Designing a minibinder against a Chloroflexota SRPBCC family protein

The site on this SRPBCC family protein from Chloroflexota poses a mixed chemical problem. Valine and methionine side chains lie close to polar loops and to lysines and arginines, so a binder that covers the greasy surface also risks stripping water from polar and charged groups. The binder here is a helical protein of 71 residues. All structures are computed, and every effect on binding is a prediction drawn from them rather than a measurement.

Target sequence: MDTHLTGDYDIRRLPIVFDDVVVRQVNPEVMLPHHKESISINAPVKSVFAVMTDLDRWADWWPQIQNVRLPDGWTVNGPMSCRVMGVDLDGAVTIYDPDKELGFETNMPVGGRVLQHFTFTPENEGTRLTAEMDASGVGGMMFTRKRLLKELDRLKTNVESAETE

Starting binder sequence: MKVEEKIFLLYIMIQLVNDDAIDEIDEFAIKNRGKSPKEILEKLLDLAEEVAKRTPGSSPLVILIYIFRKN

Predicted starting complex, target first:
Amino acid sequence: MDTHLTGDYDIRRLPIVFDDVVVRQVNPEVMLPHHKESISINAPVKSVFAVMTDLDRWADWWPQIQNVRLPDGWTVNGPMSCRVMGVDLDGAVTIYDPDKELGFETNMPVGGRVLQHFTFTPENEGTRLTAEMDASGVGGMMFTRKRLLKELDRLKTNVESAETE
Amino acid sequence: MKVEEKIFLLYIMIQLVNDDAIDEIDEFAIKNRGKSPKEILEKLLDLAEEVAKRTPGSSPLVILIYIFRKN
């Protein structure tokens, strides 16, 4: 049997194709989105880190997110909650190293987990921000390279605009 | 299946059948971010149907829409 199901989906095959698609998309060998992107921001590391840790400003560069709460503050393993694209998610702070690293994880409603890790490196008089995203499970498929790049670009714009003010 | 799970599966399926629709999904999410999950699901099903109509090979999305609208 050809394990590659045809690209044309047949309604008579829906349960098999649907289950097969979900299983293959969750399977680590098929669906392990790992994205690592860097951008150069013309602002000091302290300025970039300050914007990224100011929860009230997250929607300015990450407009899909709302209501970010850290009941225990920036505490490693401390709880995090937010609303992403209309859905409440729970998670935790995984890394908090001021002006150097920031990380958190979120649990997905359909299974899976997304870990996000940011590294702040001085570069000339500015910052090289490296964003790394590791996703597992079906829910991790929401997090794409295209979205990551758009978020980084908005962050760059917002931080650089604030710096000139 | 919970409303939130249906929302995420629809987002995922739309992206799978038409990766050019990612911007449209993002605009939808921003526009509707203050609404209840039930209202978001109802509107997202409408978006999914519009994407399906213009997308070759979108049978899996059409079928998912049908299943979710029935229940």
């Amino acid at each position: 049997m050809d394990t590659h199901l045809t690209g044309d989906y047949d309604i008579r095959r829906l349960p098999i194709v649907f289950d097969d698609v979900v299983v293959r998309q969750v399977n680590p060998e098929v669906m392990l989105p790992h994205h690592k992107e860097s951008i150069s921001i013309n602002a000091p590391v302290k300025s970039v880190f300050a914007v990224m840790t100011d929860l009230d400003r997250w929607a300015d560069w990450w407009p899909q997110i709302q209501n970010v709460r850290l009941p225990d503050g920036w505490t490693v393993n401390g709880p995090m909650s937010c609303r992403v694209m209309g859905v409440d998610l729970d998670g935790a702070v995984t890394i908090y190293d001021p002006d150097k690293e920031l990380g958190f994880e979120t649990n997905m409603p359909v299974g899976g987990r997304v870990l996000q890790h940011f590294t702040f490196t001085p570069e000339n008089e500015g910052t090289r921000l490296t964003a790394e995203m590791d996703a597992s499970g079906v829910g991790g498929m929401m997090f794409t390279r295209k979205r990551l790049l758009k978020e980084l670009d908005r962050l760059k714009t917002n931080v650089e605009s604030a710096e000139t003010e | 299946m919970k409303v939130e799970e249906k929302i995420f599966l629809l987002y995922i399926m739309i992206q799978l059948v038409n990766d050019d629709a990612i911007d449209e999904i993002d605009e939808f999410a921003i526009k509707n971010r203050g609404k209840s999950p039930k209202e978001i699901l109802e509107k997202l099903l409408d978006l999914a149907e519009e994407v399906a109509k213009r997308t070759p090979g979108s049978s899996p999305l059409v079928i998912l829409i049908y299943i979710f609208r029935k229940n």

Each variant is built on, and compared with, the best design so far, called the parent sequence.

Carrying L16F and P37Q, the modeled complex appears about as stable as that of the parent sequence. In helix 1, binder Leu16 rests against target Met141, whereas phenylalanine only grazes it. In helix 3, binder Gln37 gains a hydrogen bond to the backbone of target Gly86. The pose shifts and the binder's Lys35 backbone loses its bond to target Arg83, so gains and losses may cancel. Neither substitution is kept.

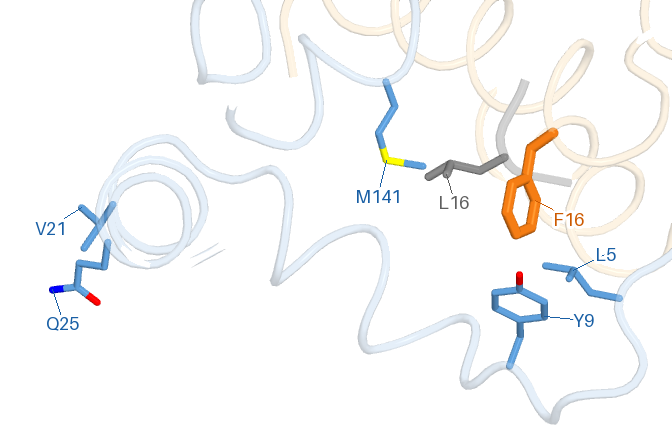
L16F near target Val21, Gln25 and Met141, with the old side chain in gray, the new one in orange and target residues in blue. Throughout, dashed lines are the polar contacts of just the one model drawn; the text follows the consensus of the predictions, so the two can differ.

The sequence containing M13L is predicted to bind with essentially unchanged tightness. This helix 1 position trades contact with target Phe18 for contact with target Leu14. One hydrophobic contact seems to serve as well as the other, and the binder keeps its methionine.

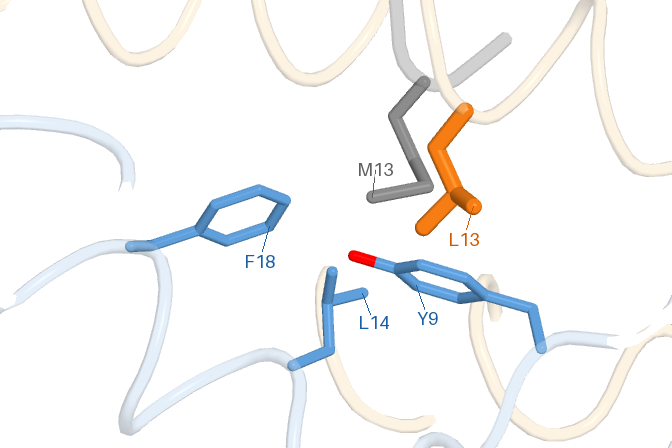
M13L beside target Tyr9, Leu14 and Phe18.

Versus the parent sequence, the variant with D23E, I25R and S59P is predicted to be the weaker binder and is dropped. In helix 2, binder Glu23 preserves the salt bridge to target Lys150, but Arg25 replaces a marginal isoleucine contact with a positive charge near target Arg147. Binder position 59 has no lasting contact either way. Repulsion is a plausible cause, and hydrogen bonds to target Arg147 and Gln64 also disappear.

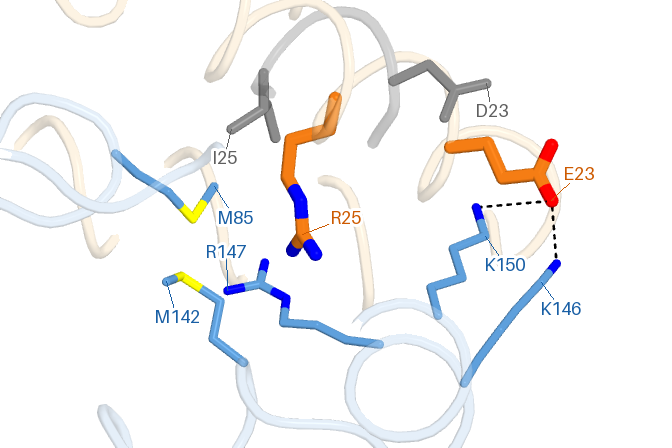
D23E and I25R near target Lys146, Arg147 and Lys150.

With Y11F, I22V and I40L, the modeled complex appears less stable, so the parent sequence stands. Binder Tyr11, in helix 1, hydrogen bonds to the backbone of target Met85. Phenylalanine still lies against target Met85 and Met142 but lacks the hydroxyl for that bond. Binder Val22 adds contact with target Arg147 and Lys150, while binder Leu40 draws back from target Gly86. The missing hydrogen bond may matter most, though it is not tested alone.

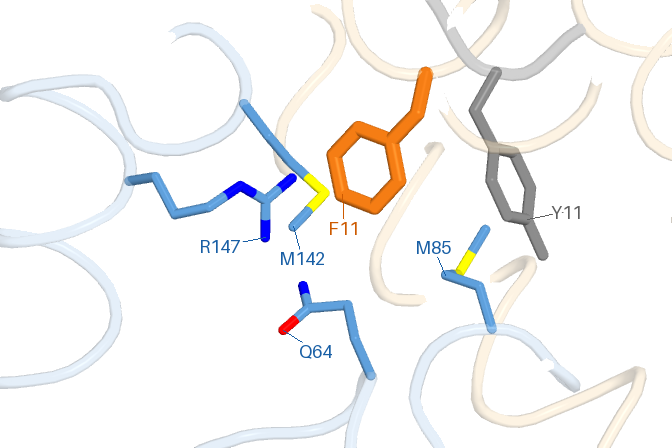
Y11F among target Gln64, Met85, Met142 and Arg147.

The sequence containing P60S is expected to bind about as tightly as the parent sequence and is not adopted. Neither side chain at this helix 4 position holds a contact with the target. The pose moves and binder Leu9 leaves target Val110, at no evident cost.

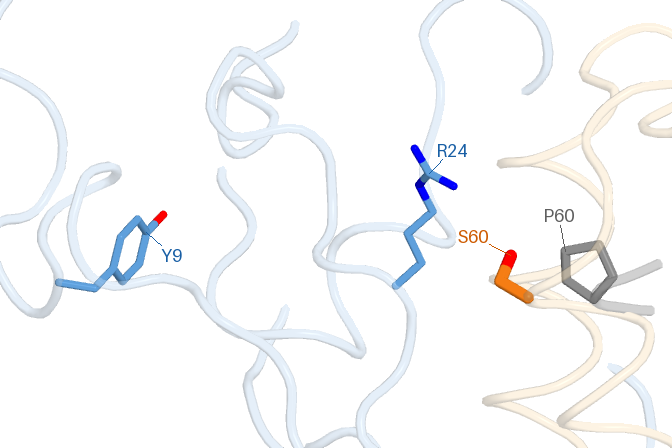
P60S with target Tyr9 and Arg24.

Against the parent sequence, the F8K variant is predicted to be a far weaker binder. Binder Phe8, in helix 1, sits among target Val87, Leu89, Pro109, Val110 and Met142. With lysine there, the binder cannot be placed reliably, so no new contacts can be described. Replacing an aromatic ring with a charge in such nonpolar surroundings is probably very costly. Phenylalanine stays.

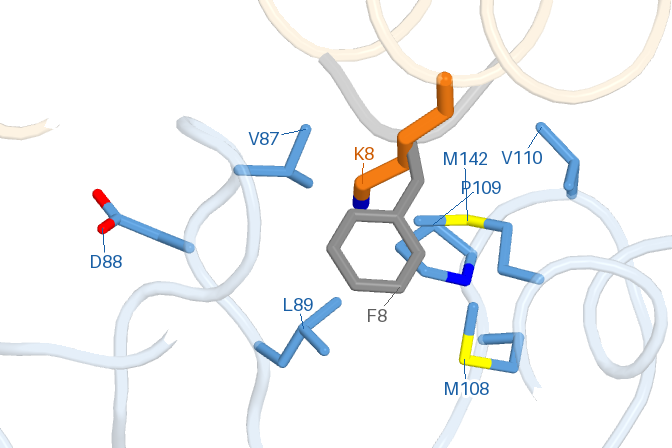
F8K with target Val87, Leu89, Pro109, Val110 and Met142.

Carrying Q15G and K35Q, the complex is computed to be about as stable as before, and the pair is not retained. Binder Gln15, in helix 1, hydrogen bonds to target Arg147 and the backbone of target Met141, and glycine gives up both. Those bonds may be worth little more than bonds to water. Binder loop position 35 reaches target Arg83 through its own backbone, a contact that survives the change of side chain.

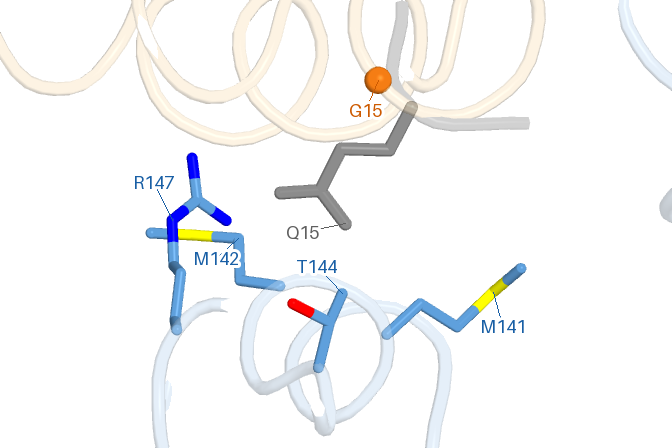
Q15G near target Met141, Met142, Thr144 and Arg147.

The sequence containing I63D binds with much the same predicted tightness. Binder Ile63, in helix 4, has no persistent partner, while aspartate touches target Leu14. A carboxylate probably gains little from a leucine, and the parent sequence is unchanged.

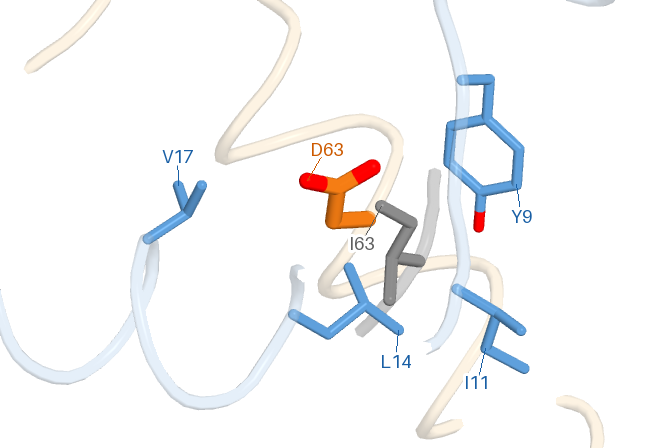
I63D beside target Tyr9, Ile11, Leu14 and Val17.

Versus the parent sequence, the variant with I22E and R33Q is predicted to be the stronger binder, and both substitutions carry forward. Binder Ile22, in helix 2, merely leans on target Lys146. Glutamate keeps that contact, hydrogen bonds to target Thr144 and the Arg147 backbone, and forms a salt bridge with that arginine. In the binder's loop, Gln33 stays against target Gln66 and exchanges a hydrogen bond to the target's Pro63 backbone for one from its own backbone to target Arg83. An acid facing a basic patch is the likeliest explanation, but either substitution could contribute.

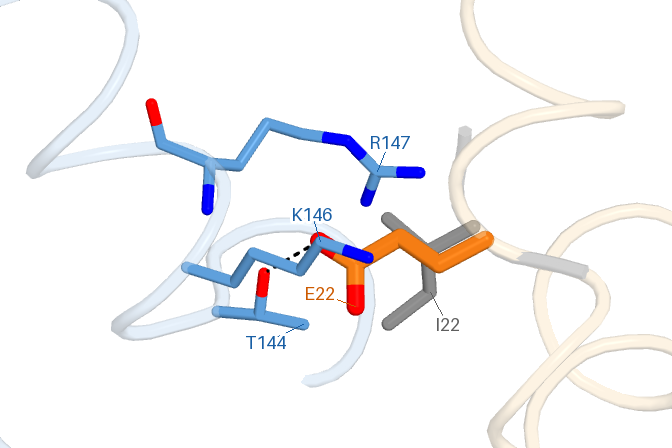
I22E with target Thr144, Lys146 and Arg147.

With Q15F and A29L, the modeled complex appears far less stable, and both are discarded. Binder Phe15 touches target Thr144 but cannot make glutamine's hydrogen bonds. In helix 2, binder Leu29 keeps alanine's contact with target Met85 and extends to Gln64. Binder Tyr11 also loses its bond to the target backbone. Since glycine is tolerated at position 15, crowding by the larger side chains is a better guess than the loss of glutamine's bonds alone.

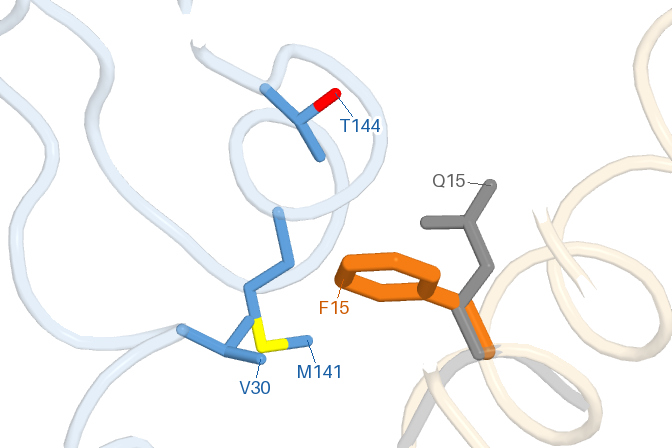
Q15F near target Val30, Met141 and Thr144, with the old binder laid onto the new pose.

The sequence containing F8W is predicted to bind more tightly and becomes the parent sequence. Binder Phe8 contacts target Val87, Pro109 and Met142. Tryptophan retains these, reaches target Val84, Met108, Gly139 and Phe143, and hydrogen bonds to the Gly139 backbone. The gain belongs to this substitution alone, probably because the larger ring fills the hydrophobic pocket better while its NH finds a carbonyl partner.

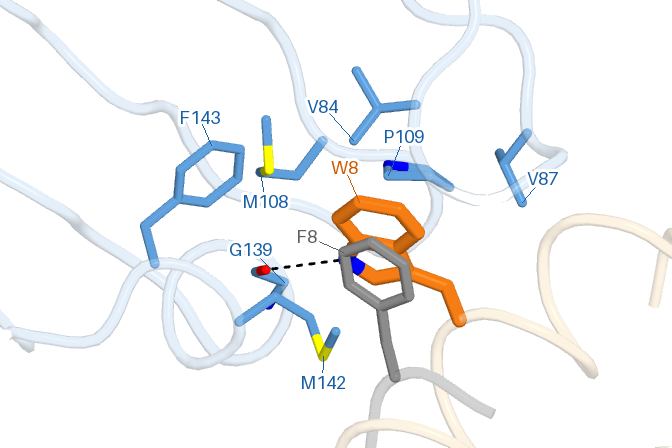
F8W among target Val84, Val87, Met108, Pro109, Gly139, Met142 and Phe143.

Compared with the parent sequence, the E5D variant is predicted to be about an equally good binder and is not kept. Binder Glu5, early in helix 1, lies against target Pro109 and Val110. In a shifted pose, the shorter aspartate reaches only the valine, suggesting that this position's contact with the proline adds little.

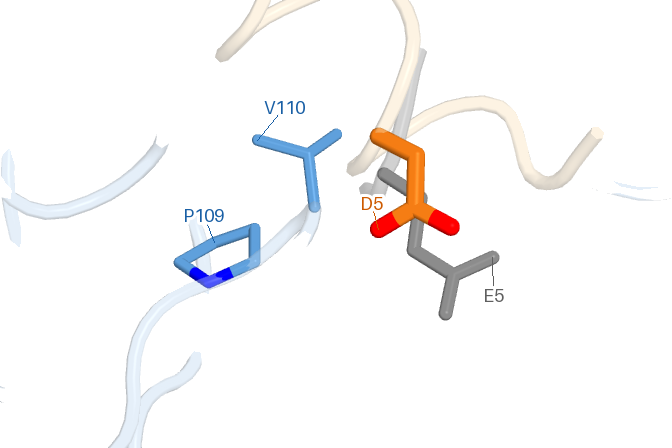
E5D beside target Pro109 and Val110.

Carrying I25M and Q33E, the modeled complex appears less stable, so neither is taken up. Binder position 25 only brushes target Met85 and Arg147 in either form. In the current parent sequence, binder Gln33 hydrogen bonds to the target's Pro63 backbone and touches Gln64. Glutamate loses both contacts as the pose shifts, though it forms a salt bridge with target Arg83. Unlike an amide, a carboxylate cannot donate a hydrogen bond, which may outweigh the new charge pair.

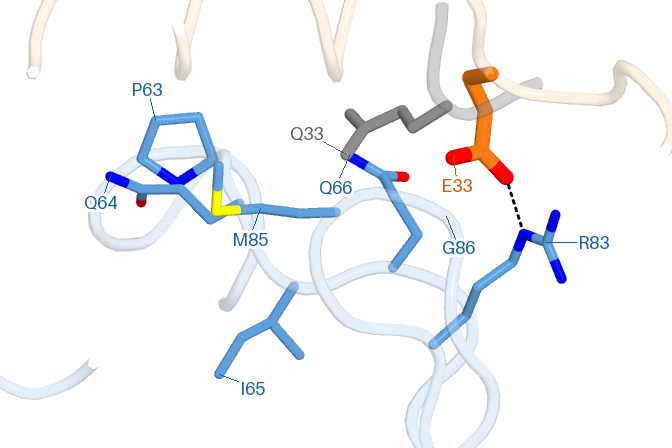
Q33E near target Pro63, Gln64, Gln66 and Arg83.

The sequence containing W8M and P60I is expected to bind more loosely and is set aside. Binder Met8 contacts target Met108, Pro109, Val110 and Met142, but lacks tryptophan's reach to target Val84, Val87 and Phe143 and its bond to Gly139. Binder position 60 still has no stable contact, so the loss of the ring is the more likely cause.

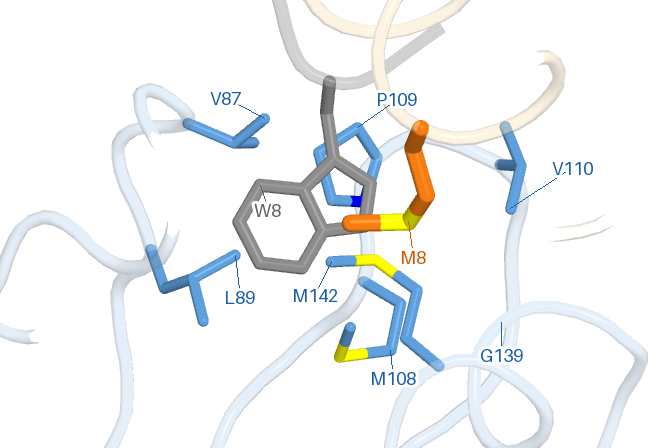
W8M with target Val87, Met108, Pro109, Val110, Gly139 and Met142.

Versus the parent sequence, the variant with Q15L, L16H and E22D is computed to be the weaker binder and goes no further. Binder Leu15 trades hydrogen bonds for contact with target Met142, and binder position 16 moves from target Met141 to Gln25. Binder Asp22 pairs with target Arg147 and Lys150 but loses Thr144. Its shorter reach may be responsible, although the three effects cannot be separated.

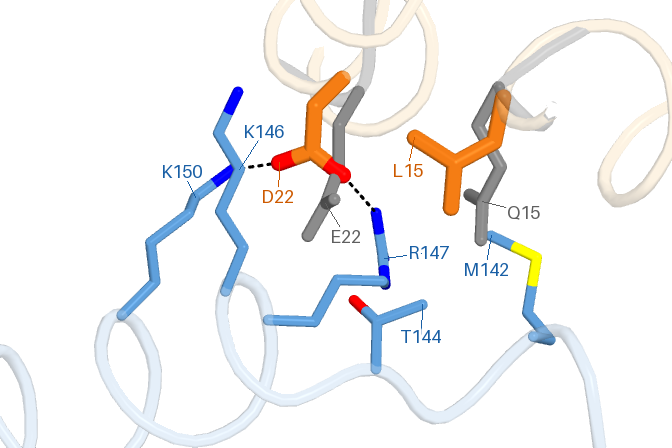
E22D and Q15L near target Met142, Thr144, Arg147 and Lys150, with the old binder laid onto the new pose.

With Q15E, G34S and I40L, the modeled complex appears more stable, and all three enter the parent sequence. Binder Glu15 replaces glutamine's hydrogen bonds with a salt bridge to target Arg147 and contact with Met142. In the binder's loop, Ser34 hydrogen bonds to target Gln66, which glycine scarcely reaches. In helix 3, binder Leu40 settles against target Gly86, where isoleucine has only a glancing contact. The new polar pairings plausibly help, but none is isolated, and I40L also occurs in an earlier variant predicted to be weaker.

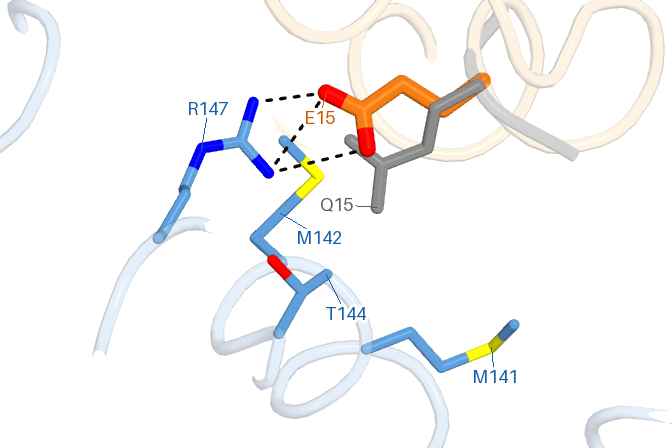
Q15E with target Met141, Met142, Thr144 and Arg147.

The sequence containing Y11V and E22D is predicted to bind far more loosely and is rejected. Binder Val11 still touches target Met142 but loses both tyrosine's packing and its hydrogen bond at target Met85. Binder Asp22 abandons target Thr144 and Arg147 for salt bridges with Lys146 and Lys150, and the pose shifts. Shortening both side chains probably loosens the hold of both helices at once.

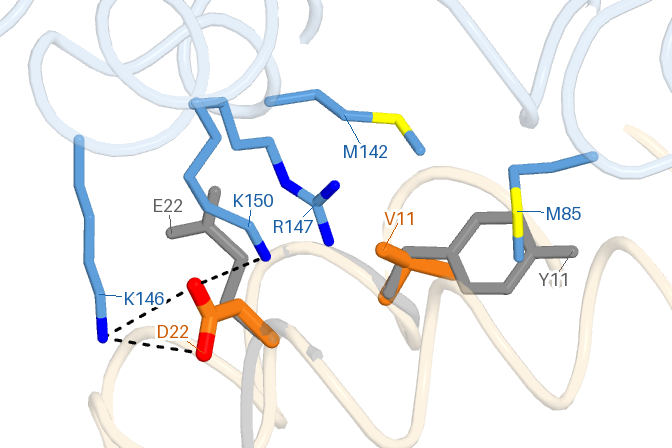
E22D and Y11V near target Met85, Met142, Lys146, Arg147 and Lys150, with the old binder laid onto the new pose.

Against the parent sequence, the variant with E22Q and I30P is predicted to be the weaker binder and is not carried forward. Binder Gln22 keeps the hydrogen bond to target Thr144 but, being neutral, loses the salt bridge to Arg147. Binder Pro30 retains isoleucine's contact with target Pro63 and adds Gln64 in a shifted pose. The cost could come from the missing charge, from proline straining helix 2, or from both.

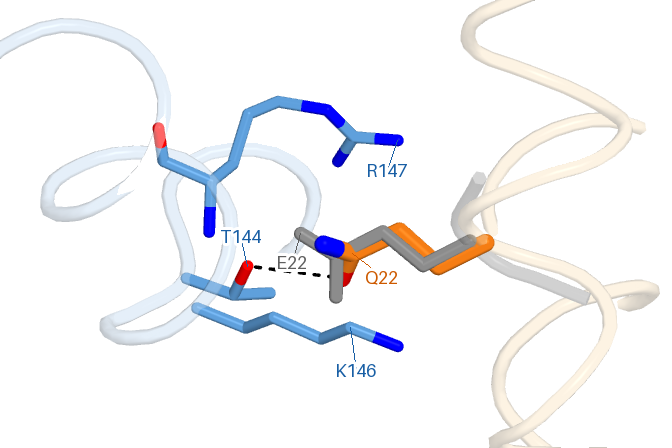
E22Q beside target Thr144, Lys146 and Arg147, with the old binder laid onto the new pose.

The best design overall carries F8W, Q15E, I22E, R33Q, G34S and I40L. It is predicted to bind far better than the starting binder, and its interface is modeled with confidence.

Final binder sequence: MKVEEKIWLLYIMIELVNDDAEDEIDEFAIKNQSKSPKELLEKLLDLAEEVAKRTPGSSPLVILIYIFRKN

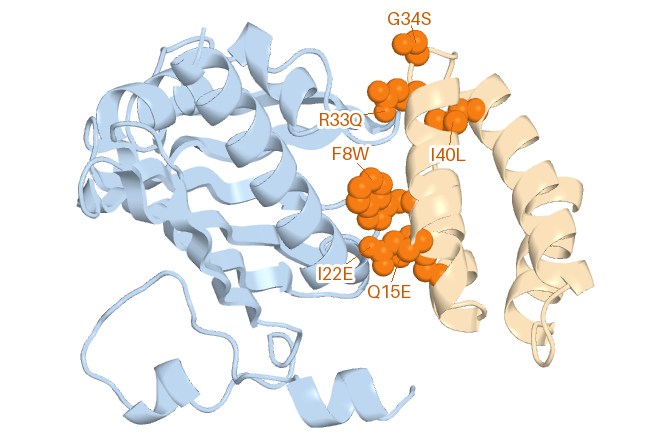
The whole final complex, with the target in pale blue, the binder in pale orange and side chains that differ from the start as orange spheres.

The predictions favor a binder whose first helix covers the target's hydrophobic surface. The clearest preference is for tryptophan at binder position 8, which combines a large ring with a hydrogen bond to the backbone of target Gly139. Binder Ile7 and Ile12 supply nearby nonpolar contacts, and tyrosine appears preferred at position 11, where it both touches target Met85 and bonds to its backbone.

Toward target Lys146, Arg147 and Lys150, the predictions favor acids: binder Glu15 and Glu22, alongside Asp23 and Asp26. Glutamate at position 22 seems to have both the length and the charge to engage target Thr144 and Arg147 together. Neutral polar residues at binder positions 33 and 34 appear to suit the target loop around Pro63 and Gln66. Apart from position 8, these preferences are inferred from combined substitutions or from contacts alone.

The predictions argue against a positive charge or a smaller side chain at binder position 8. More tentatively, they disfavor losing the tyrosine at binder position 11, adding bulk at 15 and 29 together, shortening or neutralizing the acid at 22, and placing arginine at 25, proline at 30 or an acid at 33. The single substitutions tried at binder positions 5, 13, 60 and 63 make little predicted difference.